A phenylalanine sits midway along the helical binding site of this SlyX family protein from Oceanospirillaceae, with charged residues on one side of it and a run of alanines, methionines and leucines on the other.

Target sequence: MNNTTQDGDLARAQSRIDELETRITFLEDTIDTLNSEIARLSQDFVMAHQAMQLMNRRLEQLAQHSGTDRMAGDEPPPPHY

The starting design, a minibinder of 81 residues: SLIEEAIEATADVVQALQKVNDRLDGFIKLQQILVDNLDDGKIVKELKKQIKERKATQEANKESIRALRKLIEALEELLNS

Predicted structure:
């Protein structure tokens, strides 16, 4: 058996292993990035929910102000400034 | 004023939803990288399902943003009347 042929087979196998290891590392990094992005995405949803709650309170305040003025006096409310 | 506070709070919701959609774009891109590099049909099928769900969330957020911008326009008209 020729040592040159066996050495070539081992070199090809090692090269393929190196390629697979590089690919595995890339995919592991991608998964790690996704894991950290899950936390950030969850935080963004919480912030959007909180912004919606504030918006709803401001719209309710505005609606109550207009409704109260109209019931109390039959006059349109004064402009805000 | 109450109208200005409502406008500001509504604009904050628009901004928060835009940030969620930008985060989802990045998340989907990372998931697509996994789809392109994995051979496991079960994992790929689950990833494609999640991508579809996140894109549907983005479309829902776009509809909300459109409606909120129309609300801002109406509030601005009220403020300037």

That phenylalanine is the target's F45. The binder lays its first helix along the site, with a few additional contacts from its second. All structures here are generated by a model, and the effects on binding are predicted from them rather than measured. Each variant is made from the baseline, the best design so far, and its mutation is carried forward only if it ranks higher.

## L30W

What happens when the binder's L30 becomes tryptophan?

The variant ranks lower. Leucine rests against the target's T30, T33 and L34, and tryptophan meets the same residues. The contacts leave the decline unexplained, though the broad, rigid ring may fit less comfortably.

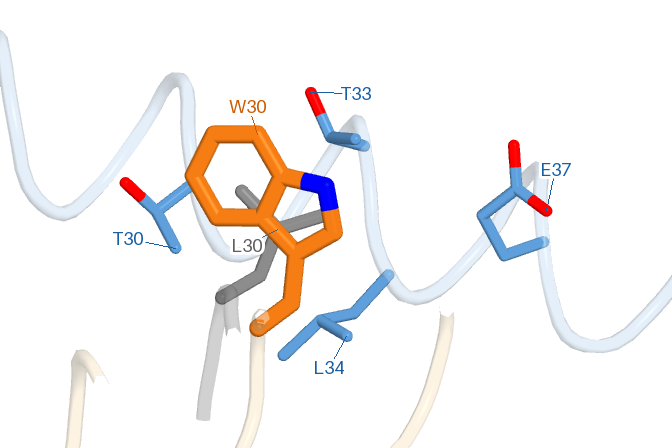
L30W, with the old side chain in gray, the new one in orange, and the target's T30, T33, L34 and E37 in blue. Each close-up shows one of several predicted models, with close polar atoms joined by dashes; the discussion ignores those that don't recur across predictions.

## L34D

How does aspartate fare in place of the binder's L34?

It is predicted to be very harmful. Leucine lies against the target's T30, I31 and L34, whereas the aspartate variant cannot be placed on the target with confidence. A likely reason is the cost of stripping water from a charged group on a largely nonpolar patch.

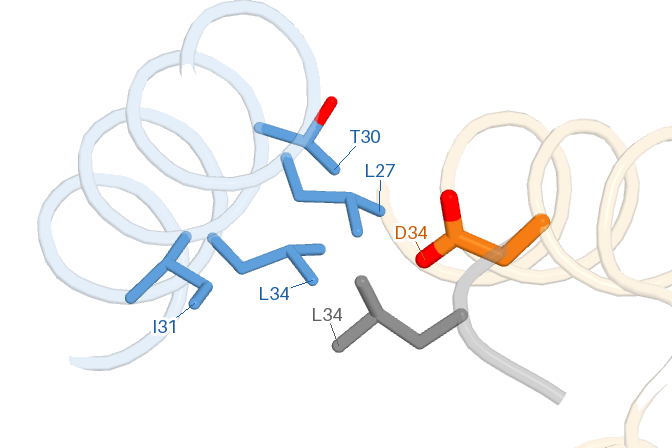
L34D beside the target's L27, T30, I31 and L34.

## E5Y

What does tyrosine do in place of the binder's E5?

By the model, this variant is far less likely to bind. Glutamate forms a salt bridge with the target's R58. With tyrosine, no reliable arrangement of the complex emerges, so the cause is uncertain; the bulky ring may be hard to accommodate here.

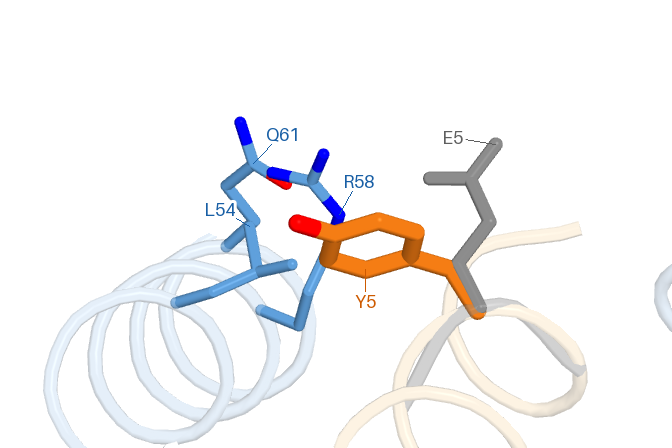
E5Y laid onto the baseline's pose, with the target's L54, R58 and Q61.

## V13M

What if the binder's V13 lengthens to methionine?

The mutation is predicted to destabilize the complex severely. Valine nestles among the target's A51, M52 and M55, and the model finds no convincing placement for the variant. Both side chains are hydrophobic, which suggests that methionine is too long for the space between the helices.

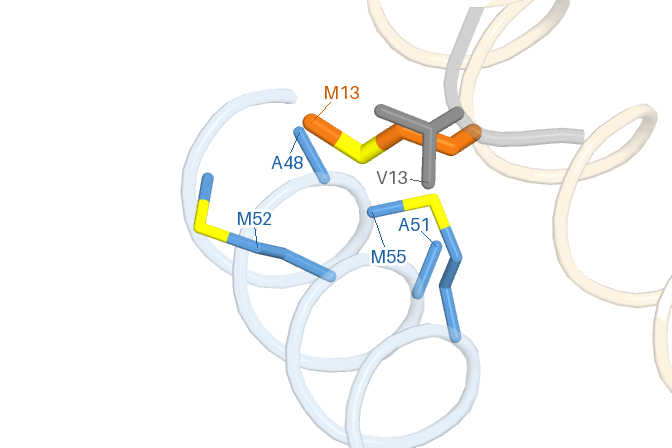
V13M among the target's A48, A51, M52 and M55.

## G26R

What comes of giving the binder arginine in place of G26?

G26R is predicted to be helpful and joins the baseline. Glycine has no lasting contact with the target, while arginine forms a salt bridge to the target's E37. The binder's I33 also gains contact with the target's T30. The charge pairing probably contributes, and replacing a flexible glycine may steady the helix too.

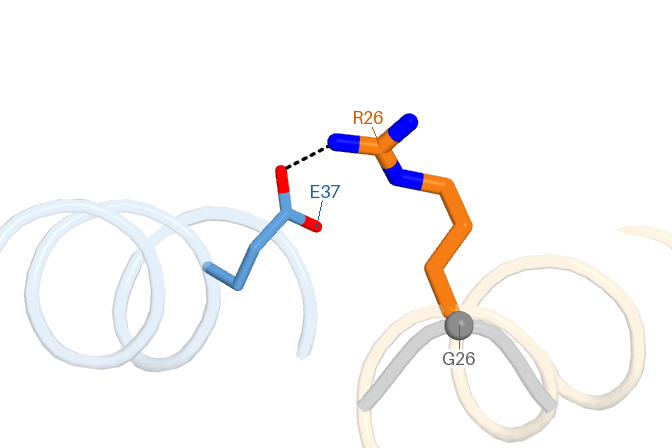
G26R and the target's E37.

## A6M

How does the complex respond to methionine in place of the binder's A6?

It ranks far lower. Alanine only grazes the target's R58, L59 and L62. Methionine presses against R58 and L59, but the binder's I3 loses its contact with the target's L62. The longer side chain may wedge this end of the helix away from the target.

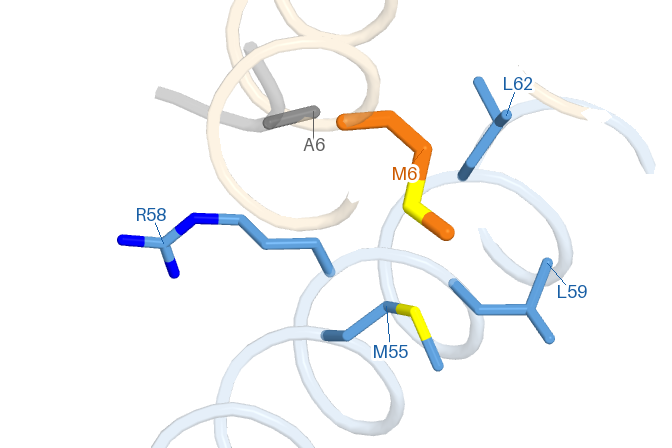
A6M facing the target's M55, R58, L59 and L62.

## A9S

What is the effect of turning the binder's A9 into serine?

The mutation is predicted to be harmless, with no clear benefit, so alanine stays. Alanine touches the target's L54, M55 and R58, and serine keeps only M55. Serine is probably small enough to fit despite its polar hydroxyl.

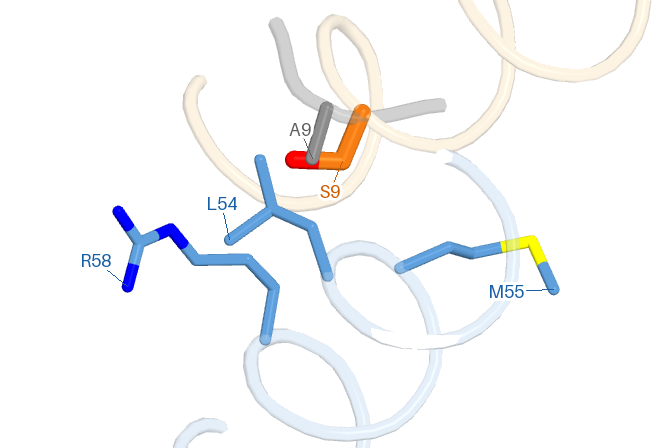
A9S near the target's L54, M55 and R58.

## A6L

And what about leucine in place of the binder's A6?

Leucine is predicted to destabilize the complex. It settles against the target's R58 and L59, where alanine merely brushes these residues and L62. Since both methionine and leucine make firmer contact yet rank lower, this position seems to have little spare room.

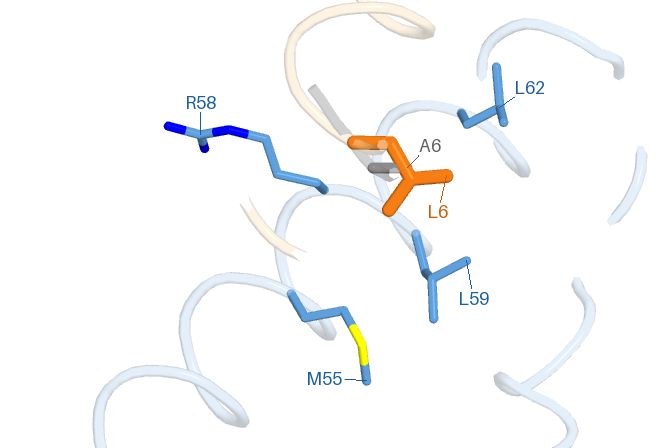
A6L with the target's M55, R58, L59 and L62.

## T10V

Does it matter whether the binder has threonine or valine at position 10?

The two rank about level, and T10 remains. Each leans on the target's M55. Valine has nearly the same branched shape, with a methyl in place of the hydroxyl, so shape appears to matter more here than polarity.

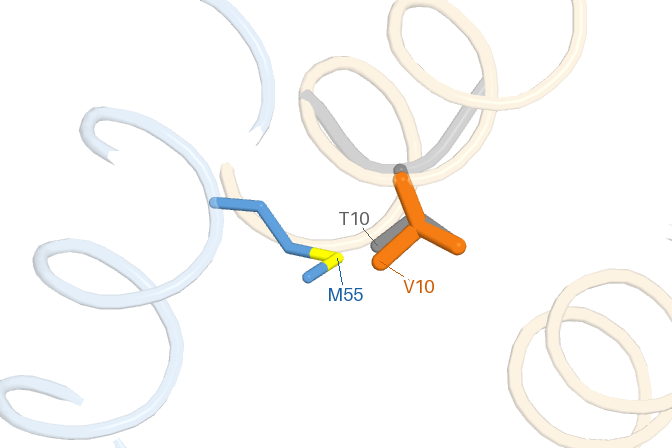
T10V next to the target's M55.

## A16F

What follows when the binder's A16 becomes phenylalanine?

The design becomes less likely to bind, by the model. Alanine sits against the target's A48, and the ring extends that contact to M47 and A51. Facing alanines let helices approach closely, and that snug fit may be worth more than a wider reach.

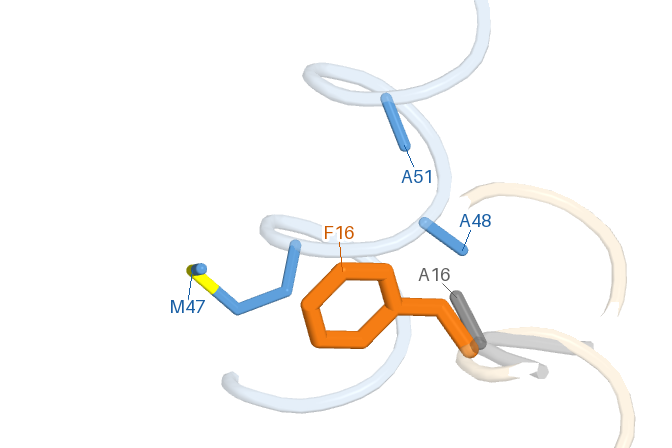
A16F opposite the target's M47, A48 and A51.

## L71M

On the binder's second helix, how does methionine compare with L71?

The ranking hardly moves, so leucine is kept. Either hydrophobic side chain reaches the target's L59. Elsewhere, the binder's K19 gains a salt bridge with the target's D44, without a clear overall benefit.

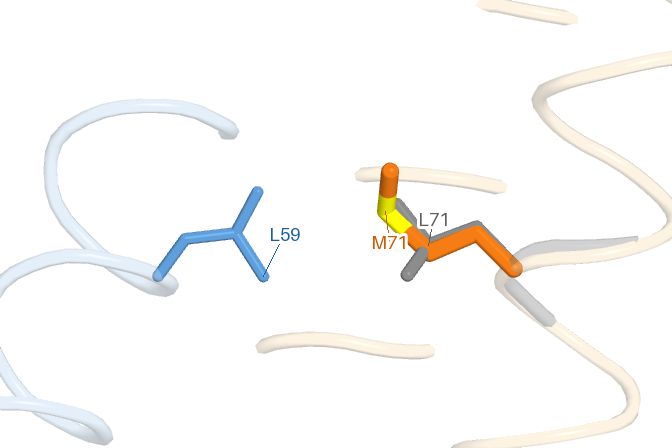
L71M alongside the target's L59.

## R23K

What happens if the binder's R23 becomes lysine, another positive residue?

The exchange is predicted to be very harmful. Arginine forms salt bridges with the target's E37 and D44 and lies against its R40 and L41, despite the like charge of R40. Lysine touches R40 and pairs with D44, but loses E37 and L41. Arginine's longer reach and broad charged tip probably let it span the acidic residues as lysine cannot.

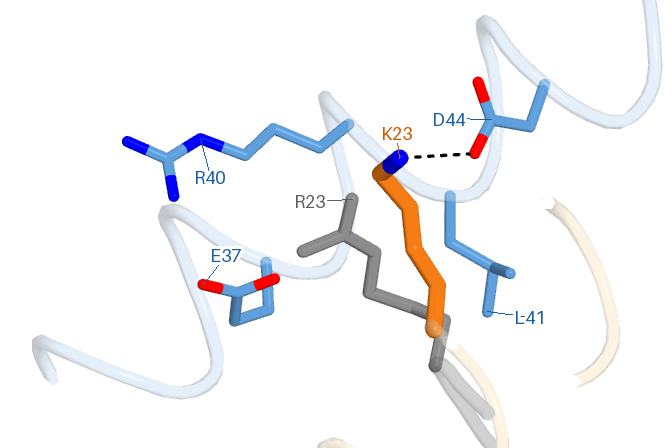
R23K amid the target's E37, R40, L41 and D44.

## F27V

What does trimming the binder's F27 to valine do?

It is predicted to stabilize the complex, and the baseline now carries G26R+F27V. Valine meets the target's L34, E37 and I38, just as phenylalanine does. Nearby, the binder's L30 gains contact with the target's E37, while the binder's L34 parts from the target's L34. These shifts suggest that the smaller side chain lets the helices settle into a better fit.

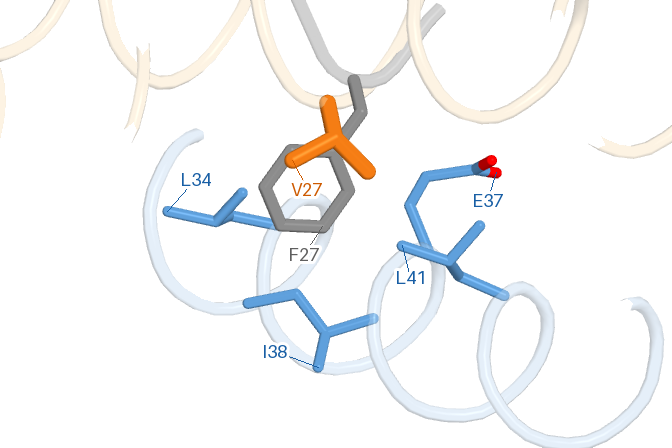
F27V with the target's L34, E37, I38 and L41.

## L71T

How does threonine perform in place of the binder's L71?

It is predicted to be harmless, though it is not carried forward. Leucine reaches the target's L59, whereas threonine makes no consistent contact, and the binder's L2 also loses touch with the target's Q61. These contacts apparently contribute little.

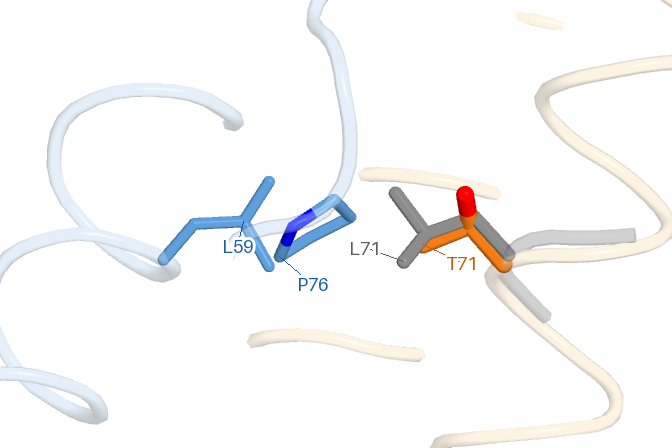
L71T shown with the target's L59 and P76.

## K19V

What if the binder's K19 gives up its charge and becomes valine?

The variant is about as likely to bind, by the model, and the baseline stands. Both side chains rest against the target's D44. A positive charge here seems dispensable, even with an acidic neighbor.

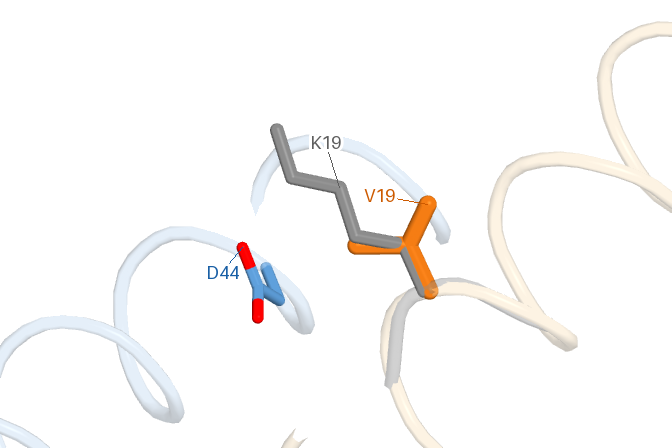
K19V beside the target's D44.

## V20I

Where does isoleucine rank against the binder's V20?

About the same, so valine stays. Both contact the target's D44 and F45. With isoleucine, the binder's R23 lies more closely against the target's E37 and D44, while the binder's L30 loses E37. The extra carbon seems to be absorbed by small adjustments.

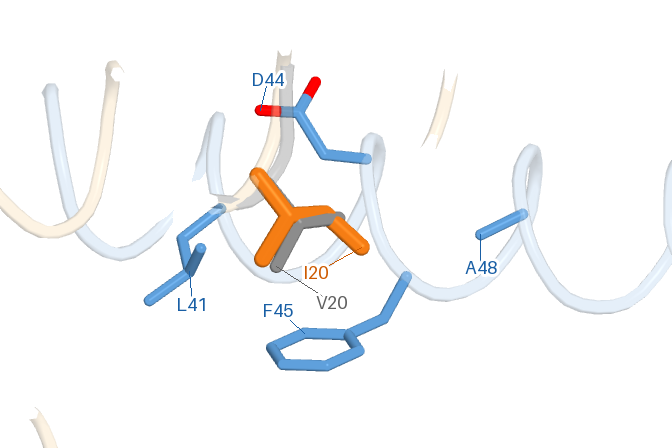
V20I facing the target's L41, D44, F45 and A48.

## E5D

What is the result of shortening the binder's E5 to aspartate?

The mutation is predicted to be neutral and is not kept. Glutamate's salt bridge to the target's R58 gives way to a glancing contact. The bridge therefore looks optional, and its loss alone is unlikely to explain the tyrosine result at this position.

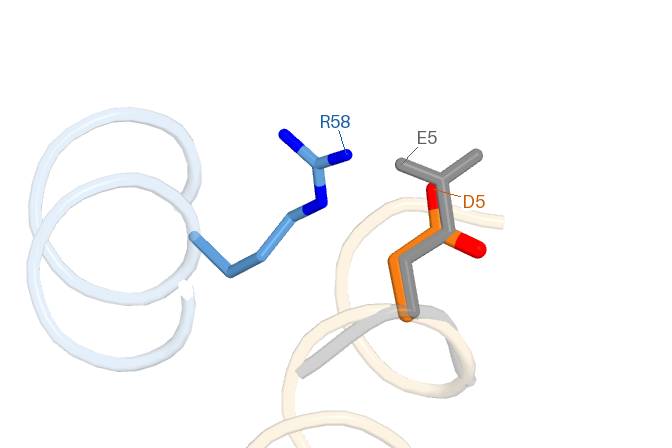
E5D near the target's R58.

## T10W

How does the design fare with tryptophan in place of the binder's T10?

It ranks lower. Tryptophan keeps threonine's contact with the target's M55, and the binder's A6 now meets the target's L62. However, the binder's I3, L68 and L71 separate from the target's L62, M55 and L59, respectively. The large ring probably disturbs the seating of both binder helices.

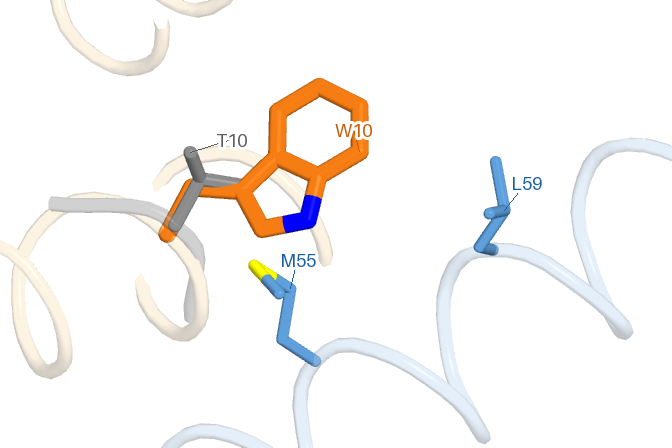
T10W with the target's M55 and L59.

## The best design

Which design ranks highest overall?

G26R+F27V does. It ranks far higher than the start, and its interface is predicted with confidence.

Its sequence: SLIEEAIEATADVVQALQKVNDRLDRVIKLQQILVDNLDDGKIVKELKKQIKERKATQEANKESIRALRKLIEALEELLNS

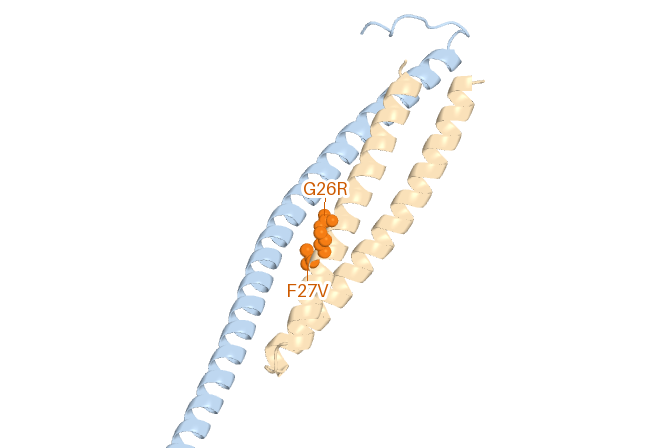
The whole final complex, with the target in pale blue, the binder in pale orange, and the side chains of G26R+F27V as orange spheres.

## What the target wants

What do the predictions favor in a binder?

They favor a long helix with a closely fitting, mostly nonpolar face. On the binder, that means alanine at 6 and 16, a small residue at 9, threonine or valine at 10, and valine at 13, along the target's stretch from A48 to L62. Valine or isoleucine at binder position 20 suits the target's F45. Farther along, the binder's V27, L30 and L34 cover the target's surface from T30 to I38.

The favored charges are arginines at binder positions 23 and 26, the first spanning the target's E37 and D44 and the second pairing with E37. The binder's positions 19 and 71 tolerate the substitutions tried, and position 5 accepts either acidic residue.

The predictions argue against lysine at binder position 23, aspartate at 34, and bulky replacements at 5, 6, 10, 13, 16 or 30. On this target, a side chain that touches more of the surface can still lower predicted binding, probably because it keeps the helices from lying close together.